# Substitutions in a nanobody against a PqqD family chaperone

The target is a PqqD family peptide modification chaperone from Halobacillus.

Target sequence: MRPLLKRKKQYEVVEMDKEWMVLDLEAYTITTLNEVGSFCWSILHEDKSLEDMVEMVAEEYRMEPRDVEHDVTLFINKMKHVGLIEHVS

Starting nanobody, numbered sequentially like the target: EVQLVESGGGLVQPGGSLRLSCAASGSISNLKMMAWYRQAPGKGRELVAGIYSDGSTDYADSVKGRFTISRDNAKNTLYLQMNSLRPEDTAVYYCAFIEYLRSLNMLVEYWGQGTLVTVSS

Predicted starting complex, target first:
Amino acid sequence: MRPLLKRKKQYEVVEMDKEWMVLDLEAYTITTLNEVGSFCWSILHEDKSLEDMVEMVAEEYRMEPRDVEHDVTLFINKMKHVGLIEHVS
Amino acid sequence: EVQLVESGGGLVQPGGSLRLSCAASGSISNLKMMAWYRQAPGKGRELVAGIYSDGSTDYADSVKGRFTISRDNAKNTLYLQMNSLRPEDTAVYYCAFIEYLRSLNMLVEYWGQGTLVTVSS
Repeated sequence: MRPLLKRKKQYEVVEMDKEWMVLDLEAYTITTLNEVGSFCWSILHEDKSLEDMVEMVAEEYRMEPRDVEHDVTLFINKMKHVGLIEHVS
Repeated sequence: EVQLVESGGGLVQPGGSLRLSCAASGSISNLKMMAWYRQAPGKGRELVAGIYSDGSTDYADSVKGRFTISRDNAKNTLYLQMNSLRPEDTAVYYCAFIEYLRSLNMLVEYWGQGTLVTVSS
């Protein structure tokens, strides 16, 4: 079974020049994402596995899944550490 | 989940001293800068002092020679020693830790809720 990931809560998002700022008003953090990070955030409007996200990023940017897997994994791990994403049980 | 908590604010007479502390509840692996900001009533938030990962410091002109920023890396704690306080130093002081993850071009700003400093006779 592939574990799913989801946004932990509903967050305010401010878009500025193709970058998104995700505001966590409970933890008092502001996370600024580049274009690829913003895409990753946007596709989590529905729960996704890591594998699904890698495939979607690879398709969007016309890359091989193995060439983006490391960065997508880093993104997810960092967003979990900041407290913006969690696993669905 | 990293949270910042400021302490050390309060009411003090002009010429007095306060020491602010800011403790982080977790580790931050790609720390770029730790800083104190302040916001006086009716004004925007302004940088007071910053300390960068290489140890270099920066101070607002208005506090140079009176305030000293320092850190304890072992405790993930940032300090601001404020001496020779003036009424114009009255503000809510905020701690900020700024993280930059180069591989993802991702910036994370961690903010405290603020601690009030009032300098009044």

All structures and changes in binding described here were computed, not measured.

## V to I at position 108

Substituting I for V at CDR3 position 108 left predicted affinity about the same. Valine rested against the target's V82, and the longer isoleucine also reached K78. The extra contact brought no clear benefit, so the parent sequence kept valine.

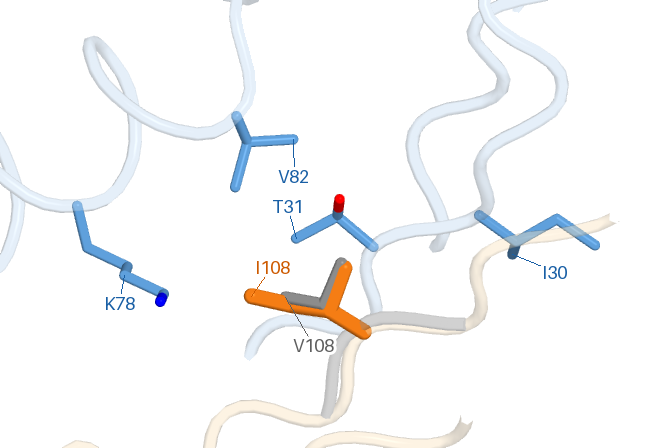
V to I at position 108 near target I30, T31, K78 and V82, with the old side chain gray, the new one orange and target residues blue. In every panel, a dashed line is a polar contact in that particular model; the text follows the consensus of the predictions, so the two can differ.

## L to M at 104, L to V at 107, E to R at 109

These CDR3 substitutions were together predicted to impair binding severely. In the parent, L104 lay against the target's helical D71, L74 and F75 and made a backbone hydrogen bond to N34. L107 and E109 paired backbone to backbone with target strand residues T32 and I30. The variant could not be placed reliably, leaving the cause unclear.

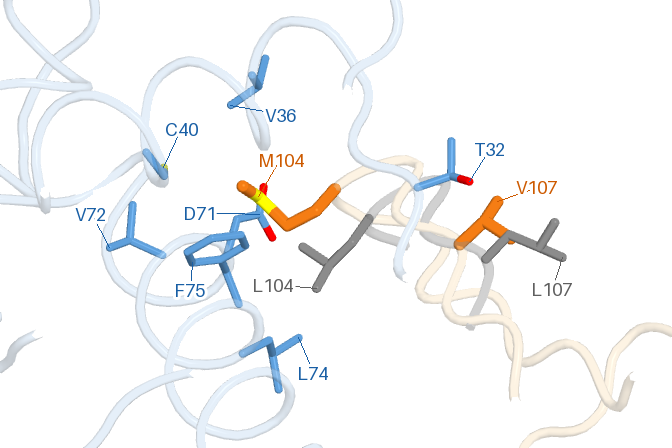
L to M at 104 and L to V at 107, with target T32, D71, L74 and F75.

## L to V at 104, N to H at 105, V to L at 108

Predicted affinity was far lower for this variant. The original side chains touched the target around F75, N34 and V82, respectively. A shorter valine might not fill the space at 104, but without a dependable modelled complex, no single substitution can be blamed.

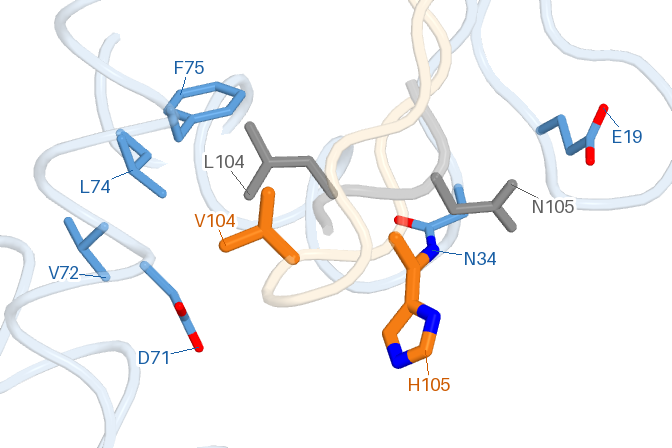
L to V at 104 and N to H at 105, with target N34, D71, L74 and F75.

## L to K at 104, L to I at 107, Y to F at 110

This combination also sharply lowered predicted affinity, and its binding position was uncertain. Lysine brought a charge where leucine had met the target's nonpolar L74 and F75, a plausible cost. The others were milder changes: branching moved at 107, and CDR3's Y110, which touched target T29, lost its hydroxyl.

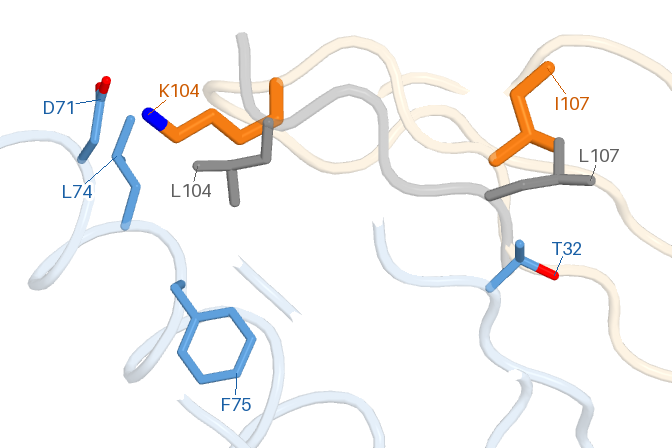
L to K at 104 and L to I at 107, overlaid on the parent's pose near target T32, D71, L74 and F75.

## M to I at position 106

Replacing M with I at CDR3 position 106 was predicted to improve binding. Methionine touched target T31, L33, F75, K78 and M79, whereas isoleucine kept only L33, K78 and M79. The binder's E99 also settled against K78, its salt-bridge partner. A compact, less flexible side chain may fit this largely hydrophobic site better despite touching less of it. This variant became the parent sequence.

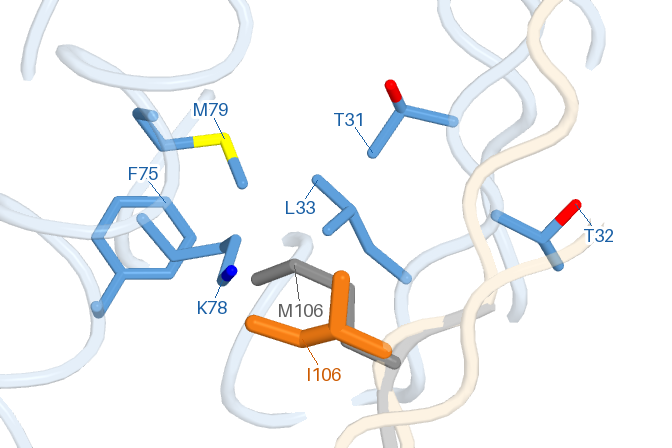
M to I at position 106, among target T31, L33, F75, K78 and M79.

## L to I at 101, L to I at 104, Y to G at 110

Predicted binding was much weaker with these CDR3 substitutions, and no reliable arrangement emerged. L101 had touched target L74 and K78, next to the patch covered by L104. Isoleucine changed the shape of both side chains, while glycine removed the ring that met target T29.

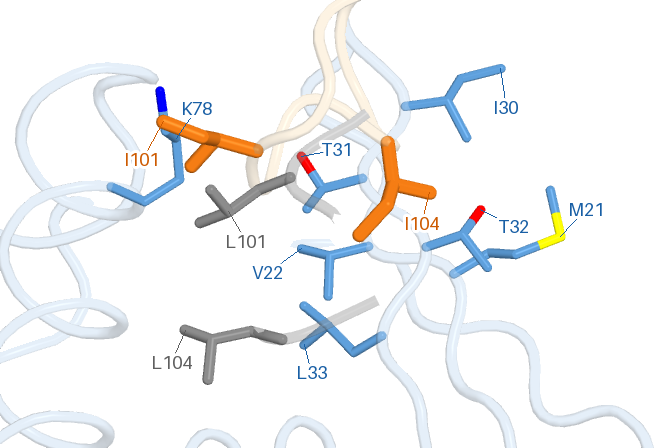
L to I at 101 and 104, overlaid on the parent's pose, with target residues including I30, T32, L33 and K78.

## S to D at 27, N to H at 105, Y to G at 110

Together, these were predicted to impair binding greatly. CDR1's S27 had a backbone hydrogen bond to target H81, while N105 and Y110 touched target N34 and T29. Glycine may have loosened the end of CDR3, but the variant's placement was too uncertain to tell.

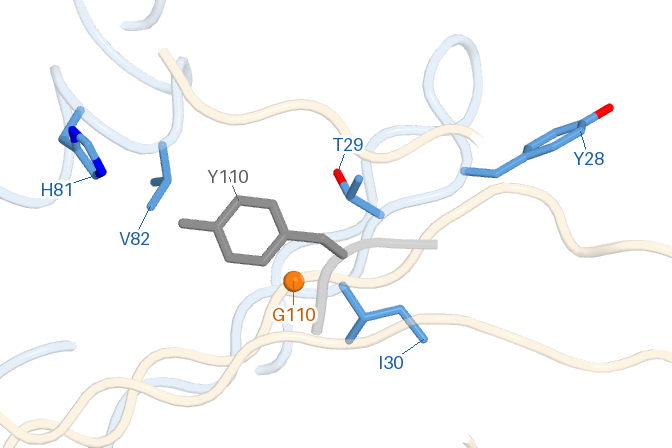
Y to G at position 110, near target Y28, T29, I30, H81 and V82.

## L to N at 104, V to E at 108, E to D at 109

This variant had far lower predicted affinity and no trustworthy pose. It put polar or charged groups where the parent's hydrophobic side chains met target F75 and V82, and shortened the residue lying against I30. Burying such groups without partners is generally costly.

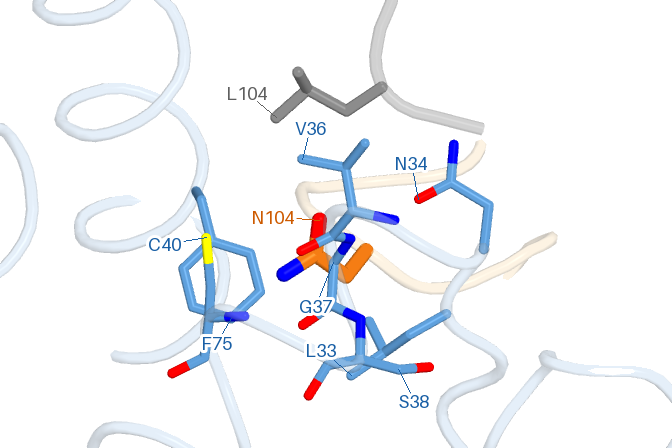
L to N at position 104, overlaid on the parent's pose near target L33, N34, V36 and F75.

## I to L at position 106

On its own, I to L at position 106 was predicted to impair binding severely. Leucine still touched target L33 and K78 but lost M79, and the binder's L101 lost contact with K78. Since these side chains are isomers, shape probably matters here: methionine and isoleucine both reached M79, and both fared better.

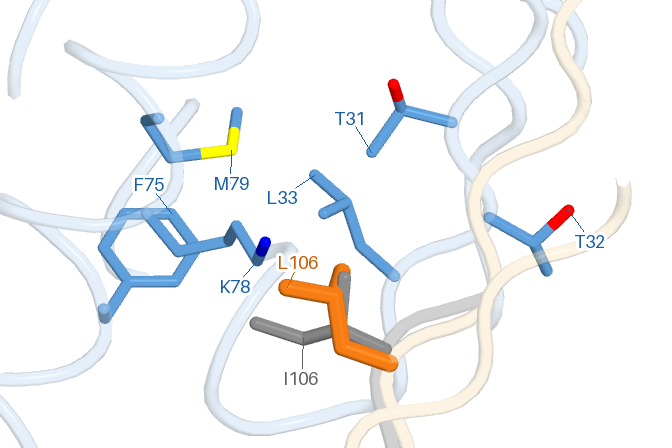
I to L at position 106, among target L33, F75, K78 and M79.

## L to F at 101, L to Y at 104, V to I at 108

Predicted affinity fell steeply with these larger residues. F101 kept leucine's contacts, Y104 traded target L74 for V36, G37 and V72, and I108 added T31 and K78. However, the binder's I106 gained F75 while losing K78 and M79, and E99 no longer nestled against K78. The added bulk may have displaced the loop's center.

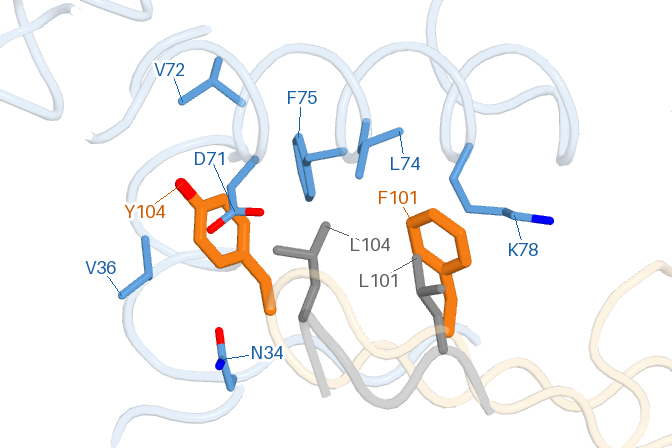
L to Y at 104 and L to F at 101, with target V36, V72, L74, F75 and K78.

## S to I at 29, L to N at 104, L to A at 107

This set was predicted to weaken binding greatly. CDR1's S29 had only grazed target K78, while L104 covered L74 and F75 and L107 paired with T32. Losing both leucines removed considerable hydrophobic surface, though no dependable structure was available to test that explanation.

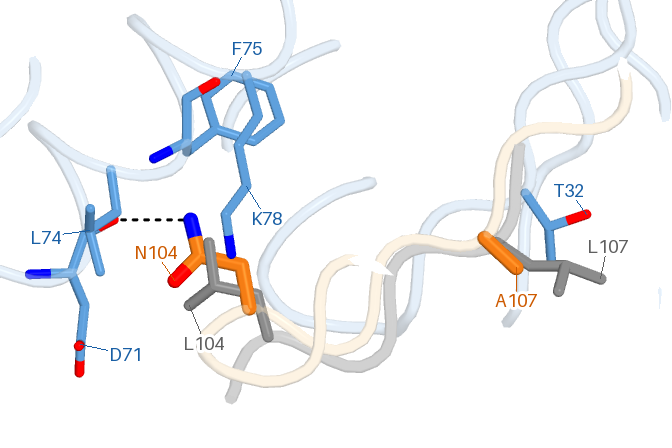
L to N at 104 and L to A at 107, with target T32, D71, L74, F75 and K78.

## E to Y at position 109

Changing E to Y at position 109 made predicted affinity far lower. The backbone hydrogen bond to target I30 survived, but glutamate's packing against that residue disappeared, as did the contact between binder I106 and target K78. Backbone pairing alone appears insufficient here.

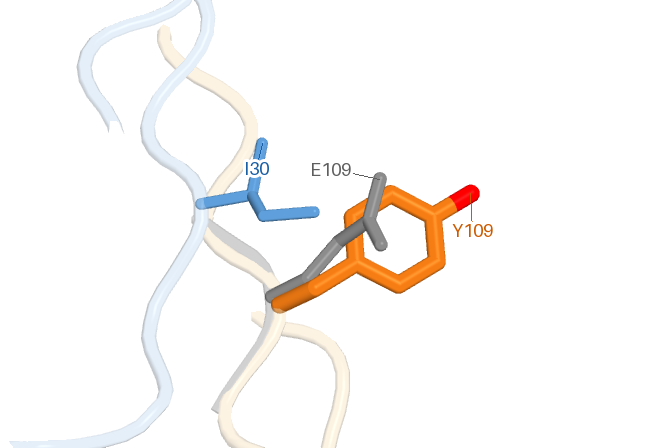
E to Y at position 109, beside target I30.

## S to T at 29, K to Y at 32, V to T at 108

Predicted affinity was higher with these substitutions. In CDR1, T29 went beyond serine's glancing contact, hydrogen bonding to target K78 and H81 and resting against H81. Neither residue at CDR1 position 32 touched the target consistently. T108, shaped like valine but bearing a hydroxyl, kept V82 and added a hydrogen bond to target T31.

Elsewhere, the binder's E99 gained a hydrogen bond to H81 but lost its packing against K78, S27 lost its bond to H81, and E1 no longer sat near the like-charged target D24. The new hydrogen bonds plausibly helped, but no substitution was isolated. All three entered the parent sequence.

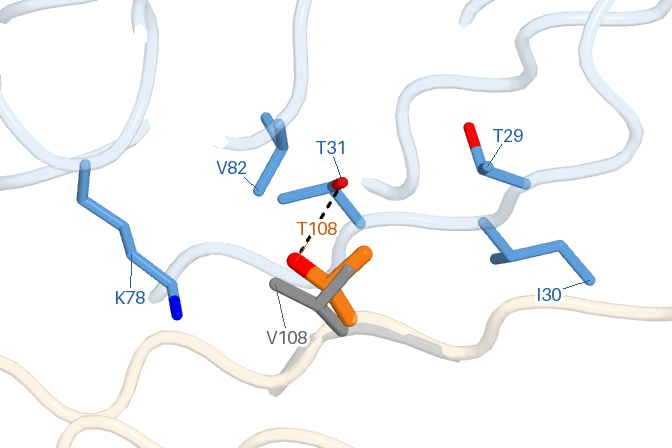
V to T at position 108, near target T31, K78 and V82.

## E to N at 99, L to M at 107, T to I at 108

This CDR3 combination was predicted to impair binding heavily and could not be positioned with confidence. Asparagine lacks the charge behind E99's salt bridge to target K78, and isoleucine lacks the hydroxyl that bonded to T31. Either could matter, as could the change at 107, opposite target T32.

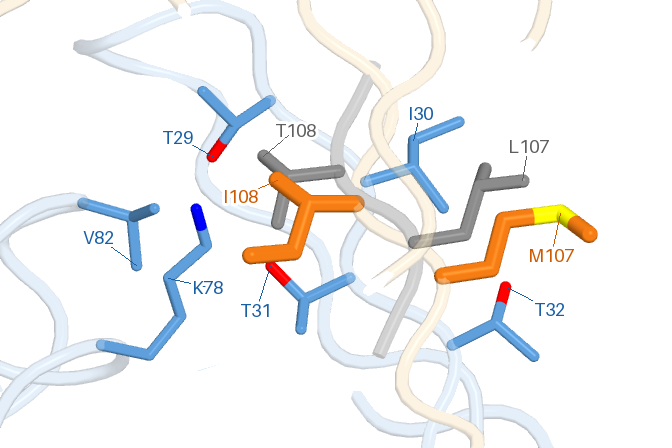
T to I at 108 and L to M at 107, with target T31, T32, K78 and V82.

## T to S at 29, I to T at 98, E to Q at 109

Predicted affinity was much lower here. S29 kept the hydrogen bonds to target K78 and H81 but no longer lay against H81. Q109 likewise kept its backbone bond to I30 while losing the packing. CDR3 position 98 had no steady target contact either way. Lost packing may have contributed, but the effects cannot be separated.

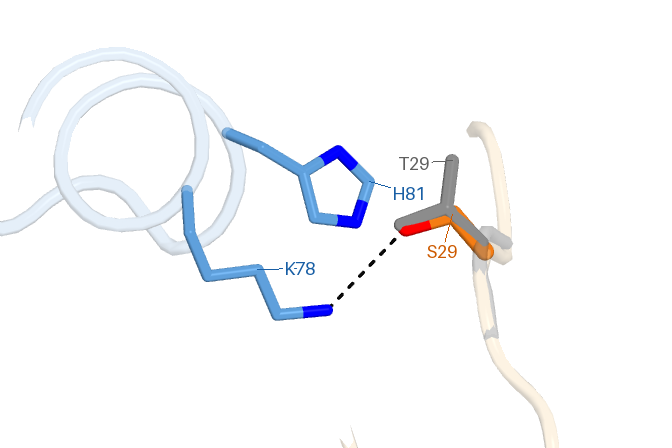
T to S at position 29, near target K78 and H81.

## E to M at position 109

E to M at position 109 was predicted to impair binding, though less than tyrosine had. Methionine retained the backbone bond to target I30 but not the packing, and binder I106 gained contact with F75. Hydrophobicity did not secure the I30 contact, and the contacts do not reveal whether glutamate's charge matters.

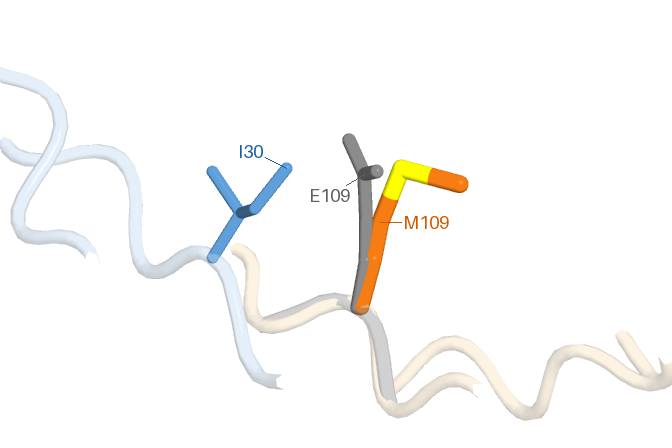
E to M at position 109, beside target I30.

## What the predictions favor

The best design carried S to T at 29, K to Y at 32, M to I at 106 and V to T at 108. Its predicted affinity was far higher than the starting nanobody's, and its interface was modelled confidently.

Final sequence: EVQLVESGGGLVQPGGSLRLSCAASGSITNLYMMAWYRQAPGKGRELVAGIYSDGSTDYADSVKGRFTISRDNAKNTLYLQMNSLRPEDTAVYYCAFIEYLRSLNILTEYWGQGTLVTVSS

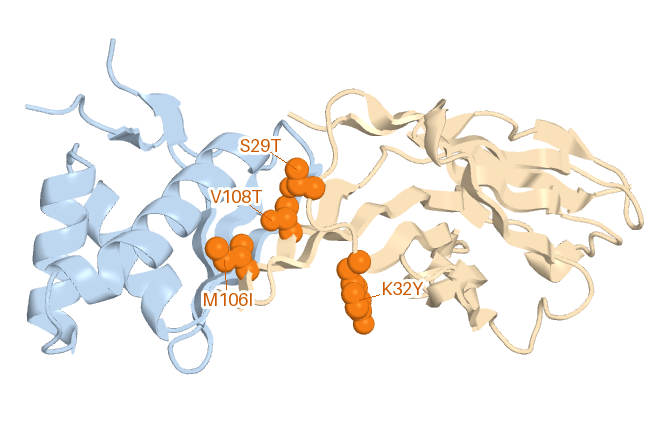
The final complex, with the target pale blue, the binder pale orange and side chains that differ from the start as orange spheres.

The predictions favor a binder that pairs with the target's strand while covering the neighboring helix. Binder L107, E109 and framework W111 bond backbone to backbone with target T32, I30 and Y28. The clearest side-chain preferences are isoleucine at 106, against target L33, K78 and M79, and glutamate at 109, against I30. Leucine at 104 covers L74 and F75, and every variant replacing it fared poorly, though always alongside other substitutions.

Around this core, the favored design supplies polar partners: binder E99 and T29 for target K78 and H81, and T108 for target T31. The threonines' advantage was seen only in combination. The predictions argue against leucine at 106, tyrosine or methionine at 109, and enlarging several CDR3 side chains at once.